A minibinder against a halobacterial output domain

A loop proline, set between a small nonpolar patch and a run of acidic side chains, marks this binding site on a halobacterial output domain-containing protein from Halosimplex. The binder is a helical miniprotein of 78 residues. All structures and binding effects described here are computed, and none is measured.

Target sequence: MRDEKRGDGNDSDDTDSNESEAVAFDHYDWDGEDSPSIAVAEAVAAVTNRSVTALPPVQEVVDADALDMLVRSGDPLAVRVTIDYAGTDVTITGDGRIRVRPDSE

Starting binder: SLYLKRKLAPKLKRAKVRVERYVKKHPDAPESAELQRLYAEAVGYLDAAGGSEEILWKAFQYHLATLVLLRQVRRAEQ

The predicted pose of the binder on its target:
Amino acid sequence: MRDEKRGDGNDSDDTDSNESEAVAFDHYDWDGEDSPSIAVAEAVAAVTNRSVTALPPVQEVVDADALDMLVRSGDPLAVRVTIDYAGTDVTITGDGRIRVRPDSE
Amino acid sequence: SLYLKRKLAPKLKRAKVRVERYVKKHPDAPESAELQRLYAEAVGYLDAAGGSEEILWKAFQYHLATLVLLRQVRRAEQ
């Protein structure tokens, strides 16, 4: 068998995940300049290898201002939001992480 | 819908300031040309939308792309 080297995520993205592999992005600062709704679009574009202009707008799925407020205002360790967006399952946590898992369909 | 247009218009005004600031500082950067193009598309679709949700979603699409690129160029400046 082989290989656990995906390389694109961080080291916390190994072997203990669920059915589908998720790609983790963990460098966001929700209290600073980063916006969760913008970061979601960027992350999904990267995972799906699509231009942001080829994705539906996040606003079609969720009110972007509401998402940003919810993630920024809550306890970083307690807040987790999951949306189905552009054929992926996206999990945003208050601690500055986004996980993108392709839909298993 | 009128609600979505009312939400987008002030966001585009704020984005305009950020786009113009970057373009002034980096007039020859390829990112400046792309920012101007994406922003112009977003405004163009917003102005053309009338009551059409389909066209309004295009405006949001280009607005989001403008914001993503603005984030990326800011990170590169740091």
């Amino acid at each position: 068998m082989r290989d656990e080297k995906r390389g694109d995520g961080n080291d916390s993205d190994d072997t203990d995940s669920n059915e589908s592999e998720a790609v983790a992005f963990d460098h966001y600062d929700w209290d600073g300049e980063d916006s969760p709704s913008i970061a979601v679009a960027e992350a999904v574009a990267a995972v799906t290898n699509r231009s942001v202009t080829a994705l539906p707008p996040v606003q079609e799925v969720v009110d972007a201002d509401a998402l940003d407020m919810l993630v920024r205002s809550g306890d970083p360790l307690a807040v987790r939001v999951t949306i189905d967006y552009a054929g992926t399952d996206v999990t945003i946590t208050g601690d500055g992480r986004i996980r993108v898992r392709p839909d298993s369909e | 819908s009128l609600y979505l247009k009312r939400k987008l218009a002030p966001k585009l005004k704020r984005a305009k300031v950020r786009v113009e600031r970057y373009v002034k500082k980096h007039p020859d950067a390829p990112e400046s040309a792309e920012l101007q193009r994406l922003y112009a598309e977003a405004v163009g679709y917003l102005d053309a939308a009338g009551g059409s949700e389909e066209i309004l979603w295009k405006a949001f699409q280009y607005h989001l792309a403008t914001l993503v690129l603005l984030r990326q160029v800011r990170r590169a400046e740091q």

The proline is target Pro57, and the binder's third helix lies across it with Trp57, Phe60 and Leu64. That helix continues over target Ile38, Ala41 and Val52 toward the acidic Glu33, Asp34 and Glu42, while the first helix faces target Asp63 and Asp65. Each step mutates the current lead, the best binder so far, beginning with the starting design.

1. Phe60Leu/Leu64Phe/Arg71Ile is predicted to bind far more weakly than the current lead. In the lead, binder Phe60 rests on target Pro57 and Gln59, binder Leu64 sits among target Ile38, Ala41, Pro57 and Val58, and binder Arg71 forms salt bridges with target Asp34 and Glu42. The mutant cannot be placed reliably on the target, and the changes in shape cannot be separated from the loss of charge.

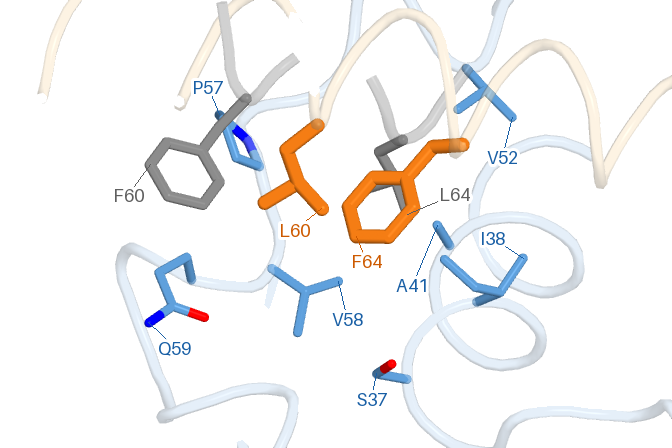
Leu64Phe and Phe60Leu near target Ile38, Ala41, Pro57 and Gln59, with old side chains gray, new ones orange and target residues blue. Each close-up shows one of several predicted models, with close polar atoms joined by dashes; the text follows the consensus of the predictions, so the two can differ.

2. For the binder carrying Leu38Tyr/Trp57Ser/Gln61Glu, the computed association is strongly disfavored. Binder Leu38, on the second helix, only grazes target Thr53, but binder Trp57 covers target Pro57, Gln59 and Glu60, and binder Gln61 hydrogen-bonds to the backbone of target Thr53 and Leu55. Serine offers little surface and glutamate lacks the amide's hydrogen-bond donor, so either may contribute, although the new contacts are uncertain.

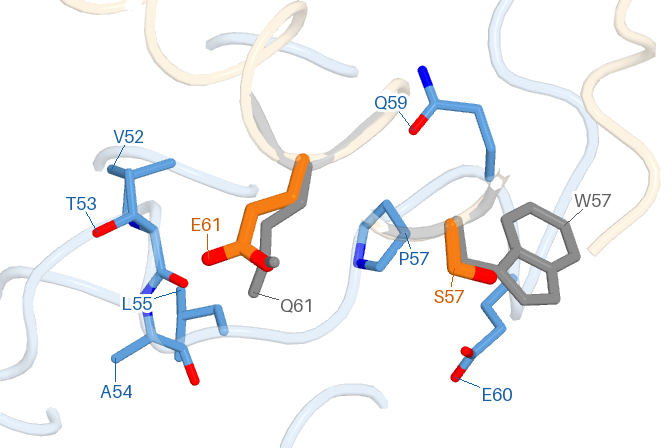
Gln61Glu and Trp57Ser, overlaid on the lead's pose, near target Thr53, Leu55, Pro57 and Glu60.

3. The prediction for Lys11Arg is strongly affinity-reducing. Binder Lys11, on the first helix, forms a salt bridge with target Asp65. Arginine keeps the charge, yet no dependable complex emerges, which suggests that the reach or shape of the charged group also matters here.

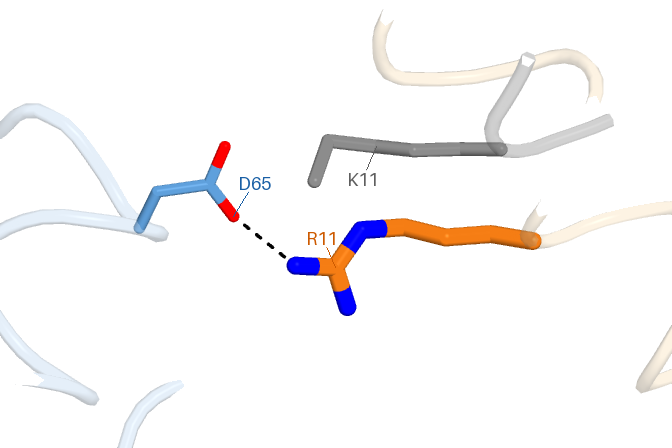
Lys11Arg beside target Asp65.

4. It would seem that Lys7His leaves predicted affinity lower. Binder Lys7 pairs with target Asp63 and Asp65. The mutant's placement is uncertain, but histidine is shorter and mostly uncharged at neutral pH, so it is probably a poorer partner for these carboxylates.

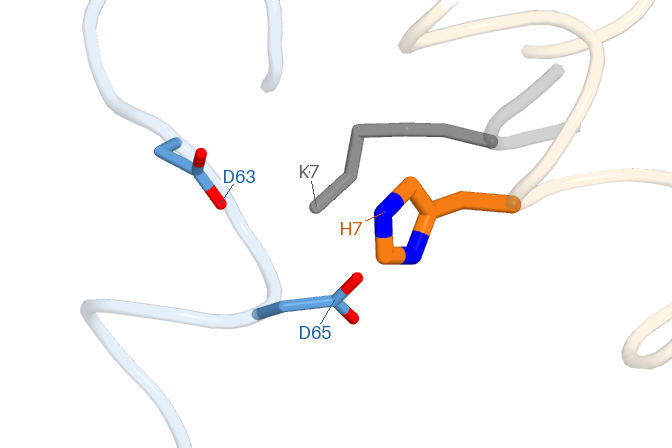
Lys7His beside target Asp63 and Asp65.

5. With Tyr3Ile/Leu64Arg/Arg74Ala, the binder is expected to grip the target far worse. The mutations remove the hydroxyl of binder Tyr3, which hydrogen-bonds to target Asp63, and the charge of binder Arg74, which pairs with target Glu33. They also put a long cation where leucine meets the nonpolar patch. Any of these could be costly, and no trustworthy model of the complex distinguishes them.

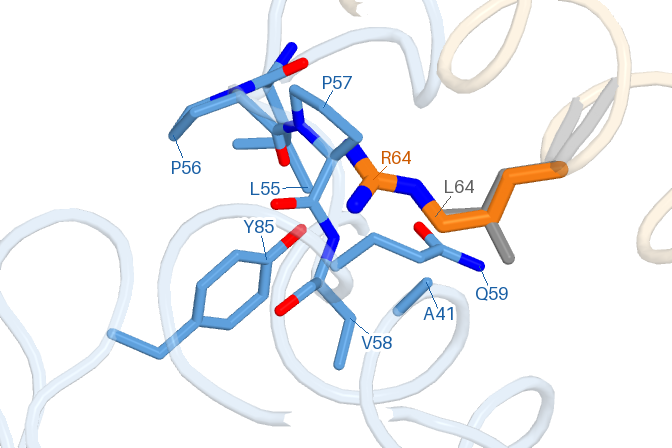
Leu64Arg, overlaid on the lead's pose, near target Ala41, Pro56, Val58 and Tyr85.

6. Leu67Phe is computed to bind much more weakly than the current lead. Binder Leu67 lies against target Ile38. Phenylalanine is also nonpolar, so the likely difficulty is fitting a large, rigid ring into that space, though the mutant's position is too uncertain to show a clash.

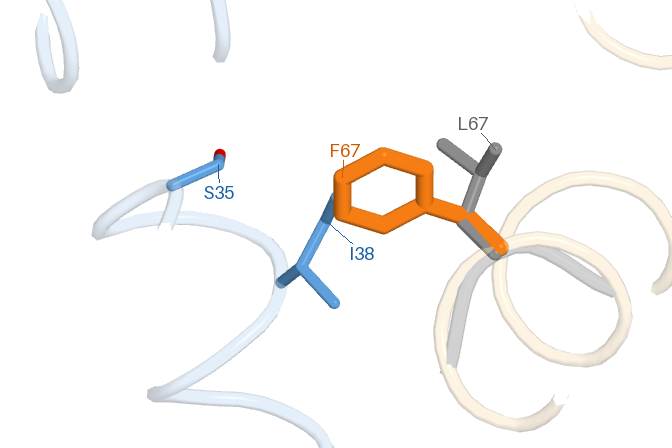
Leu67Phe, overlaid on the lead's pose, near target Ser35 and Ile38.

7. For the binder carrying Phe60Trp/Tyr62Thr/Leu67Asp, the predicted association is heavily disfavored. The ring over target Pro57 and Gln59 grows, the ring against target Thr53 disappears, and a carboxylate replaces the leucine beside target Ile38. An acid seems ill suited to a nonpolar contact on an acidic target, but the binding geometry is unresolved and no mutation can be singled out.

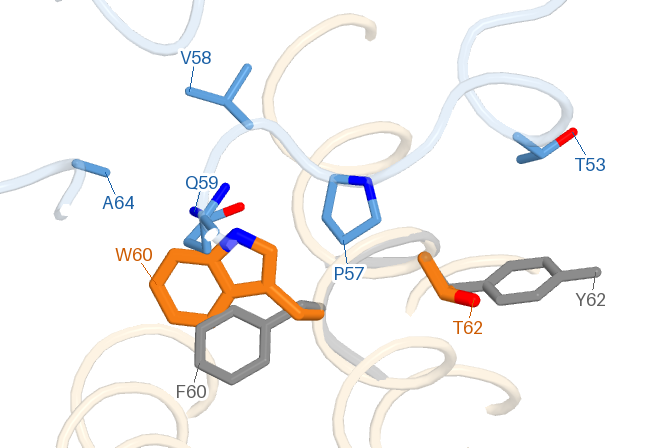
Phe60Trp and Tyr62Thr, overlaid on the lead's pose, near target Thr53, Pro57 and Gln59.

8. Arg71Trp is modelled as sharply affinity-reducing. Binder Arg71 leans on target Tyr28 while bridging target Asp34 and Glu42. Tryptophan offers packing surface but no charge, and the mutant finds no well-defined placement, so the salt bridges are plausibly important, although the ring's bulk may also interfere.

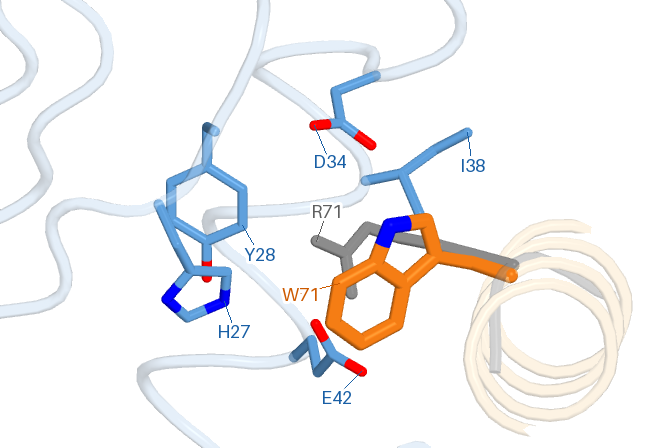
Arg71Trp, overlaid on the lead's pose, near target Tyr28, Asp34 and Glu42.

9. Trp57Asp/Gln61Ile/Ala65Phe appears to leave computed affinity far lower. Judged from the lead, since the mutant's own contacts are unclear, aspartate would bring like charge toward target Glu60, and isoleucine could not hydrogen-bond to the backbone of target Thr53 and Leu55. Phenylalanine might also crowd target Val52, which the small binder Ala65 already touches. Their separate effects are unknown.

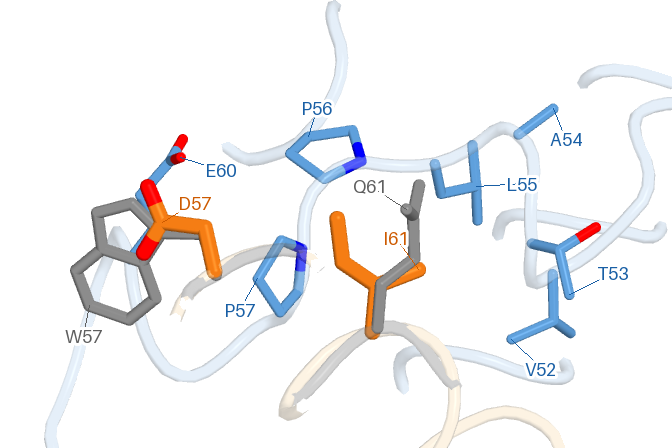
Gln61Ile and Trp57Asp, overlaid on the lead's pose, near target Thr53, Leu55, Pro57 and Glu60.

10. With Tyr62Gln, the binder's predicted grip is much worse. Binder Tyr62 rests against target Thr53, and the mutant yields no reliable complex. So modest a contact hardly explains so large a loss; the ring may also support the binder's own fold.

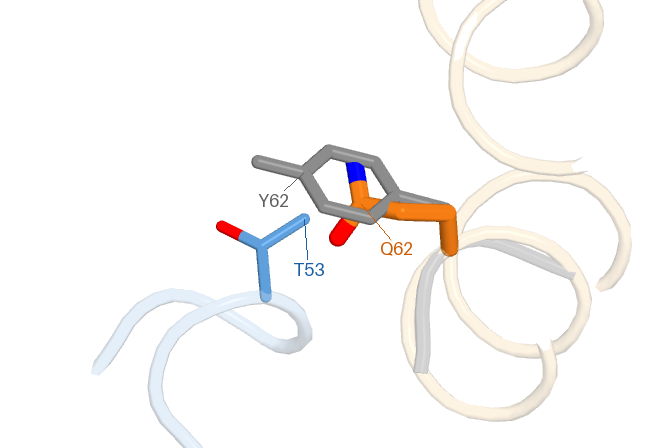
Tyr62Gln, overlaid on the lead's pose, beside target Thr53.

11. Arg74Ser is expected to bind far more weakly than the current lead. Near the end of the third helix, binder Arg74 lies along target Glu33 and forms a salt bridge with it. Serine has neither the length nor the charge for this, which may loosen that end of the interface, though where the mutant sits is unclear.

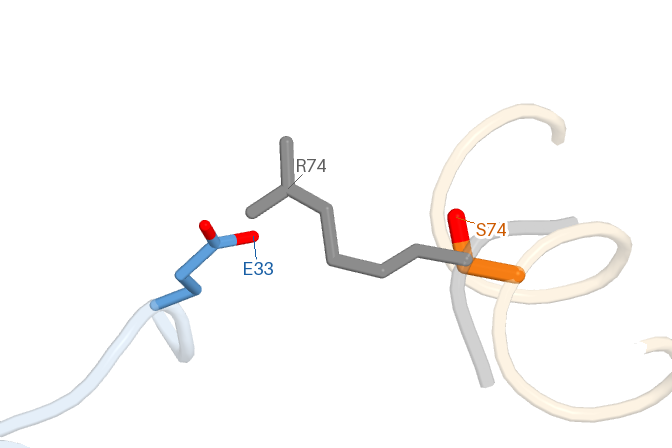
Arg74Ser beside target Glu33.

12. For the binder carrying Gln72Ser, the modelled association is disfavored. Binder Gln72 hydrogen-bonds to target Glu42. Serine can donate a hydrogen bond too, but probably falls short of the carboxylate, an inference that the mutant's poorly defined pose cannot confirm.

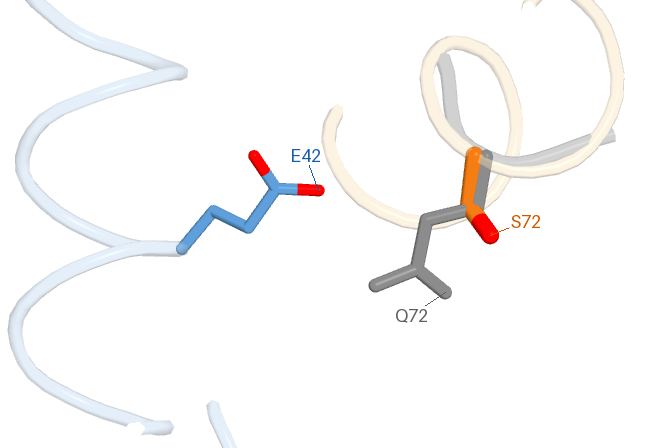
Gln72Ser beside target Glu42.

13. The prediction for Phe60Tyr is affinity-enhancing, and this mutant becomes the current lead. Binder Tyr60 keeps the ring's contact with target Pro57 and Gln59, and neighboring binder Gln61 now also touches that proline. No hydrogen bond to the target appears for the added hydroxyl, so the gain may reflect a subtly better seating of the helix on the loop.

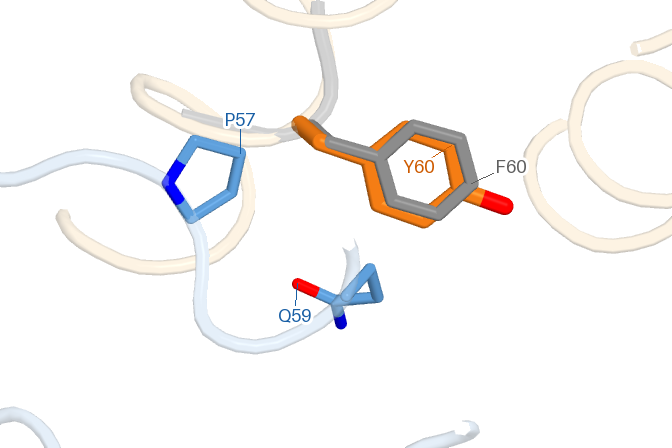
Phe60Tyr beside target Pro57 and Gln59.

14. It would seem that Lys7His, now in the Tyr60 background, leaves predicted affinity much lower. Binder Lys7 forms salt bridges with target Asp63 and Asp65 and lies against the latter, whereas histidine keeps no consistent contact with the target. Together with step 4, this points to a need for a long, positive side chain.

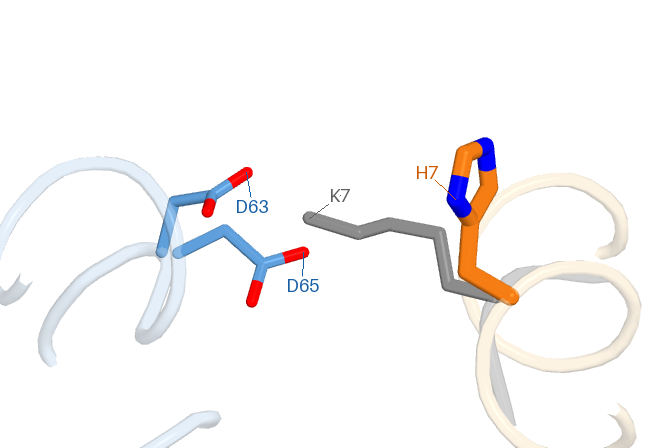
Lys7His in the Tyr60 binder, with target Asp63 and Asp65.

15. With Tyr62Thr, the binder is computed to grip the target far worse. This isolates a mutation from step 7 and shows that it is damaging alone. No settled pose reveals what replaces the ring's contact with target Thr53, but threonine and glutamine both fare badly, suggesting that polarity is no substitute for a broad aromatic face.

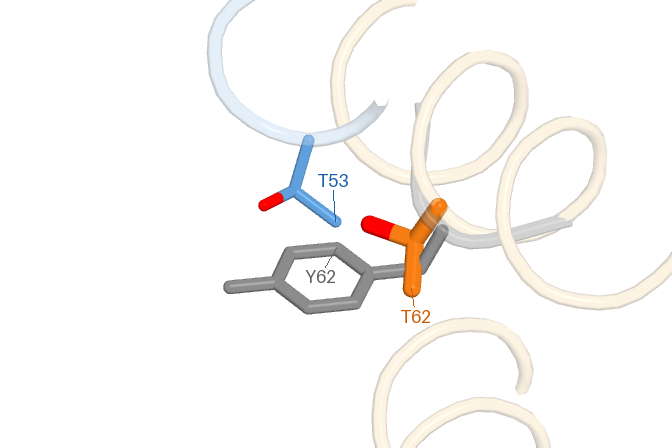
Tyr62Thr, overlaid on the lead's pose, beside target Thr53.

16. For the binder carrying Trp57Lys/Tyr60Leu/Gln72Asn, the predicted association is strongly disfavored. The aromatic cover over target Pro57 and Gln59 is removed, and the amide that reaches target Glu42 is shortened. Lysine might pair with target Glu60, but the complex is too uncertain to tell, and any such benefit is evidently outweighed.

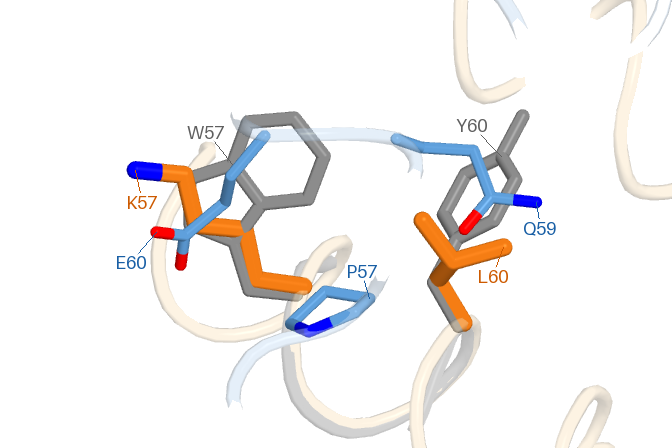
Tyr60Leu and Trp57Lys, overlaid on the lead's pose, near target Pro57, Gln59 and Glu60.

17. Lys7Met is computed to be strongly affinity-reducing. Methionine approaches lysine in length and flexibility but cannot form its salt bridges with target Asp63 and Asp65, and the mutant has no convincing placement. Read alongside the histidine results, this implicates the positive charge itself.

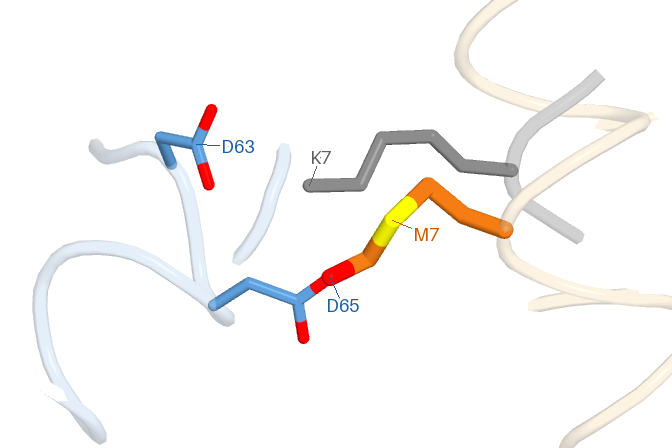
Lys7Met beside target Asp63 and Asp65.

18. Trp57Arg/Leu64Gln/Leu67Met appears to leave predicted affinity far higher, and these mutations join Tyr60 in the current lead. Binder Arg57 retains tryptophan's contact with target Pro57 and Glu60, trades target Gln59 for Pro56, and adds a salt bridge to that glutamate. Binder Leu64 has only packing contacts, with target Ile38, Ala41, Val52 and Val58. Its replacement, Gln64, still touches target Ala41 and Val52 while hydrogen-bonding to target Tyr85 and the backbone of target Pro56 and Val58. The nonpolar patch thus holds polar groups that a neutral amide can satisfy. Binder Met67 takes over leucine's contact with target Ile38. The new polar bonds plausibly explain the gain, but no mutation is tested alone.

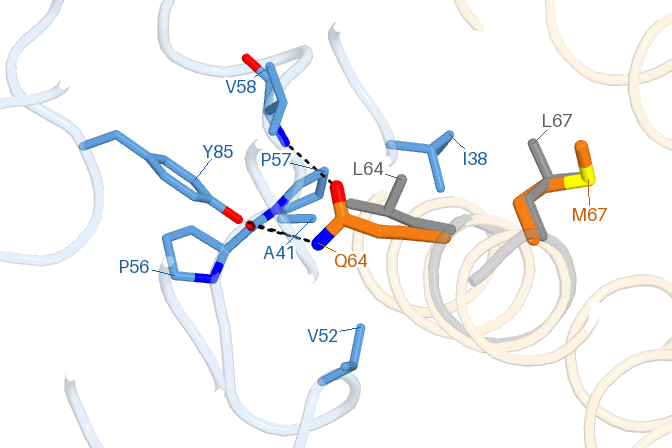
Leu64Gln and Leu67Met near target Ile38, Ala41, Val52, Pro56, Val58 and Tyr85.

19. Tyr62Phe is predicted to bind about as strongly as the current lead, which keeps its tyrosine. Phenylalanine rests on target Thr53 just as tyrosine does. Given the losses with glutamine and threonine, the ring seems to be what matters at binder position 62, and the hydroxyl seems dispensable.

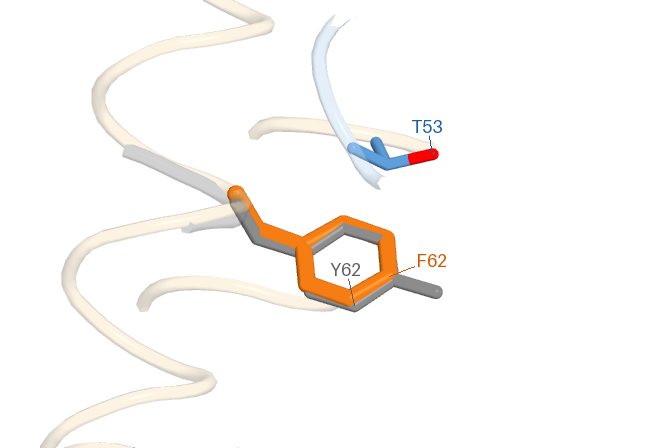
Tyr62Phe beside target Thr53.

The best design overall comes from step 18 and differs from the start by Trp57Arg/Phe60Tyr/Leu64Gln/Leu67Met. It is predicted to bind far better than the starting binder, with a confidently modelled interface.

Final binder: SLYLKRKLAPKLKRAKVRVERYVKKHPDAPESAELQRLYAEAVGYLDAAGGSEEILRKAYQYHQATMVLLRQVRRAEQ

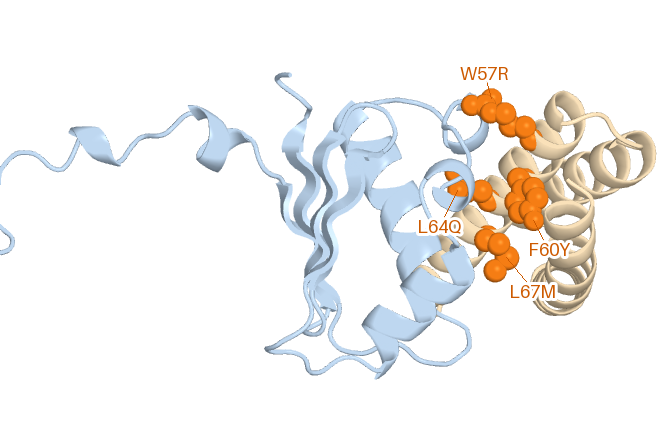
The whole final complex, with the target pale blue, the binder pale orange and the side chains that differ from the start as orange spheres.

The predictions favor a helix that combines close packing with hydrogen bonds to the target backbone around Pro57. On the binder, this means tyrosine at position 60, an aromatic ring at 62, and glutamines at 61 and 64 to meet that backbone. Binder Arg57, Gln64 and Met67 are favored as a set, while the case for Gln61 rests on its contacts and on combined mutations. Binder Ala65, Met67 and Val68 cover the surface formed by target Ile38 and Val52, although Val68 is never varied.

Around this center, the predictions favor long, positive or hydrogen-bonding side chains facing the target's acids. Binder Lys7 and Lys11 serve the patch at target Asp63 and Asp65, binder Arg71 bridges target Asp34 and Glu42, and binder Gln72 reaches the same glutamate. In the final model, binder Arg74 pairs with target Asp31, binder Arg18 and Arg21 with target Glu33, and binder Arg75 with target Glu42.

The changes to avoid in the binder, by the same predictions, are removing the charge at 7, 71 or 74, exchanging lysine for arginine at 11, shortening Gln72, replacing the ring at 62 with a smaller polar side chain, and placing phenylalanine at 67.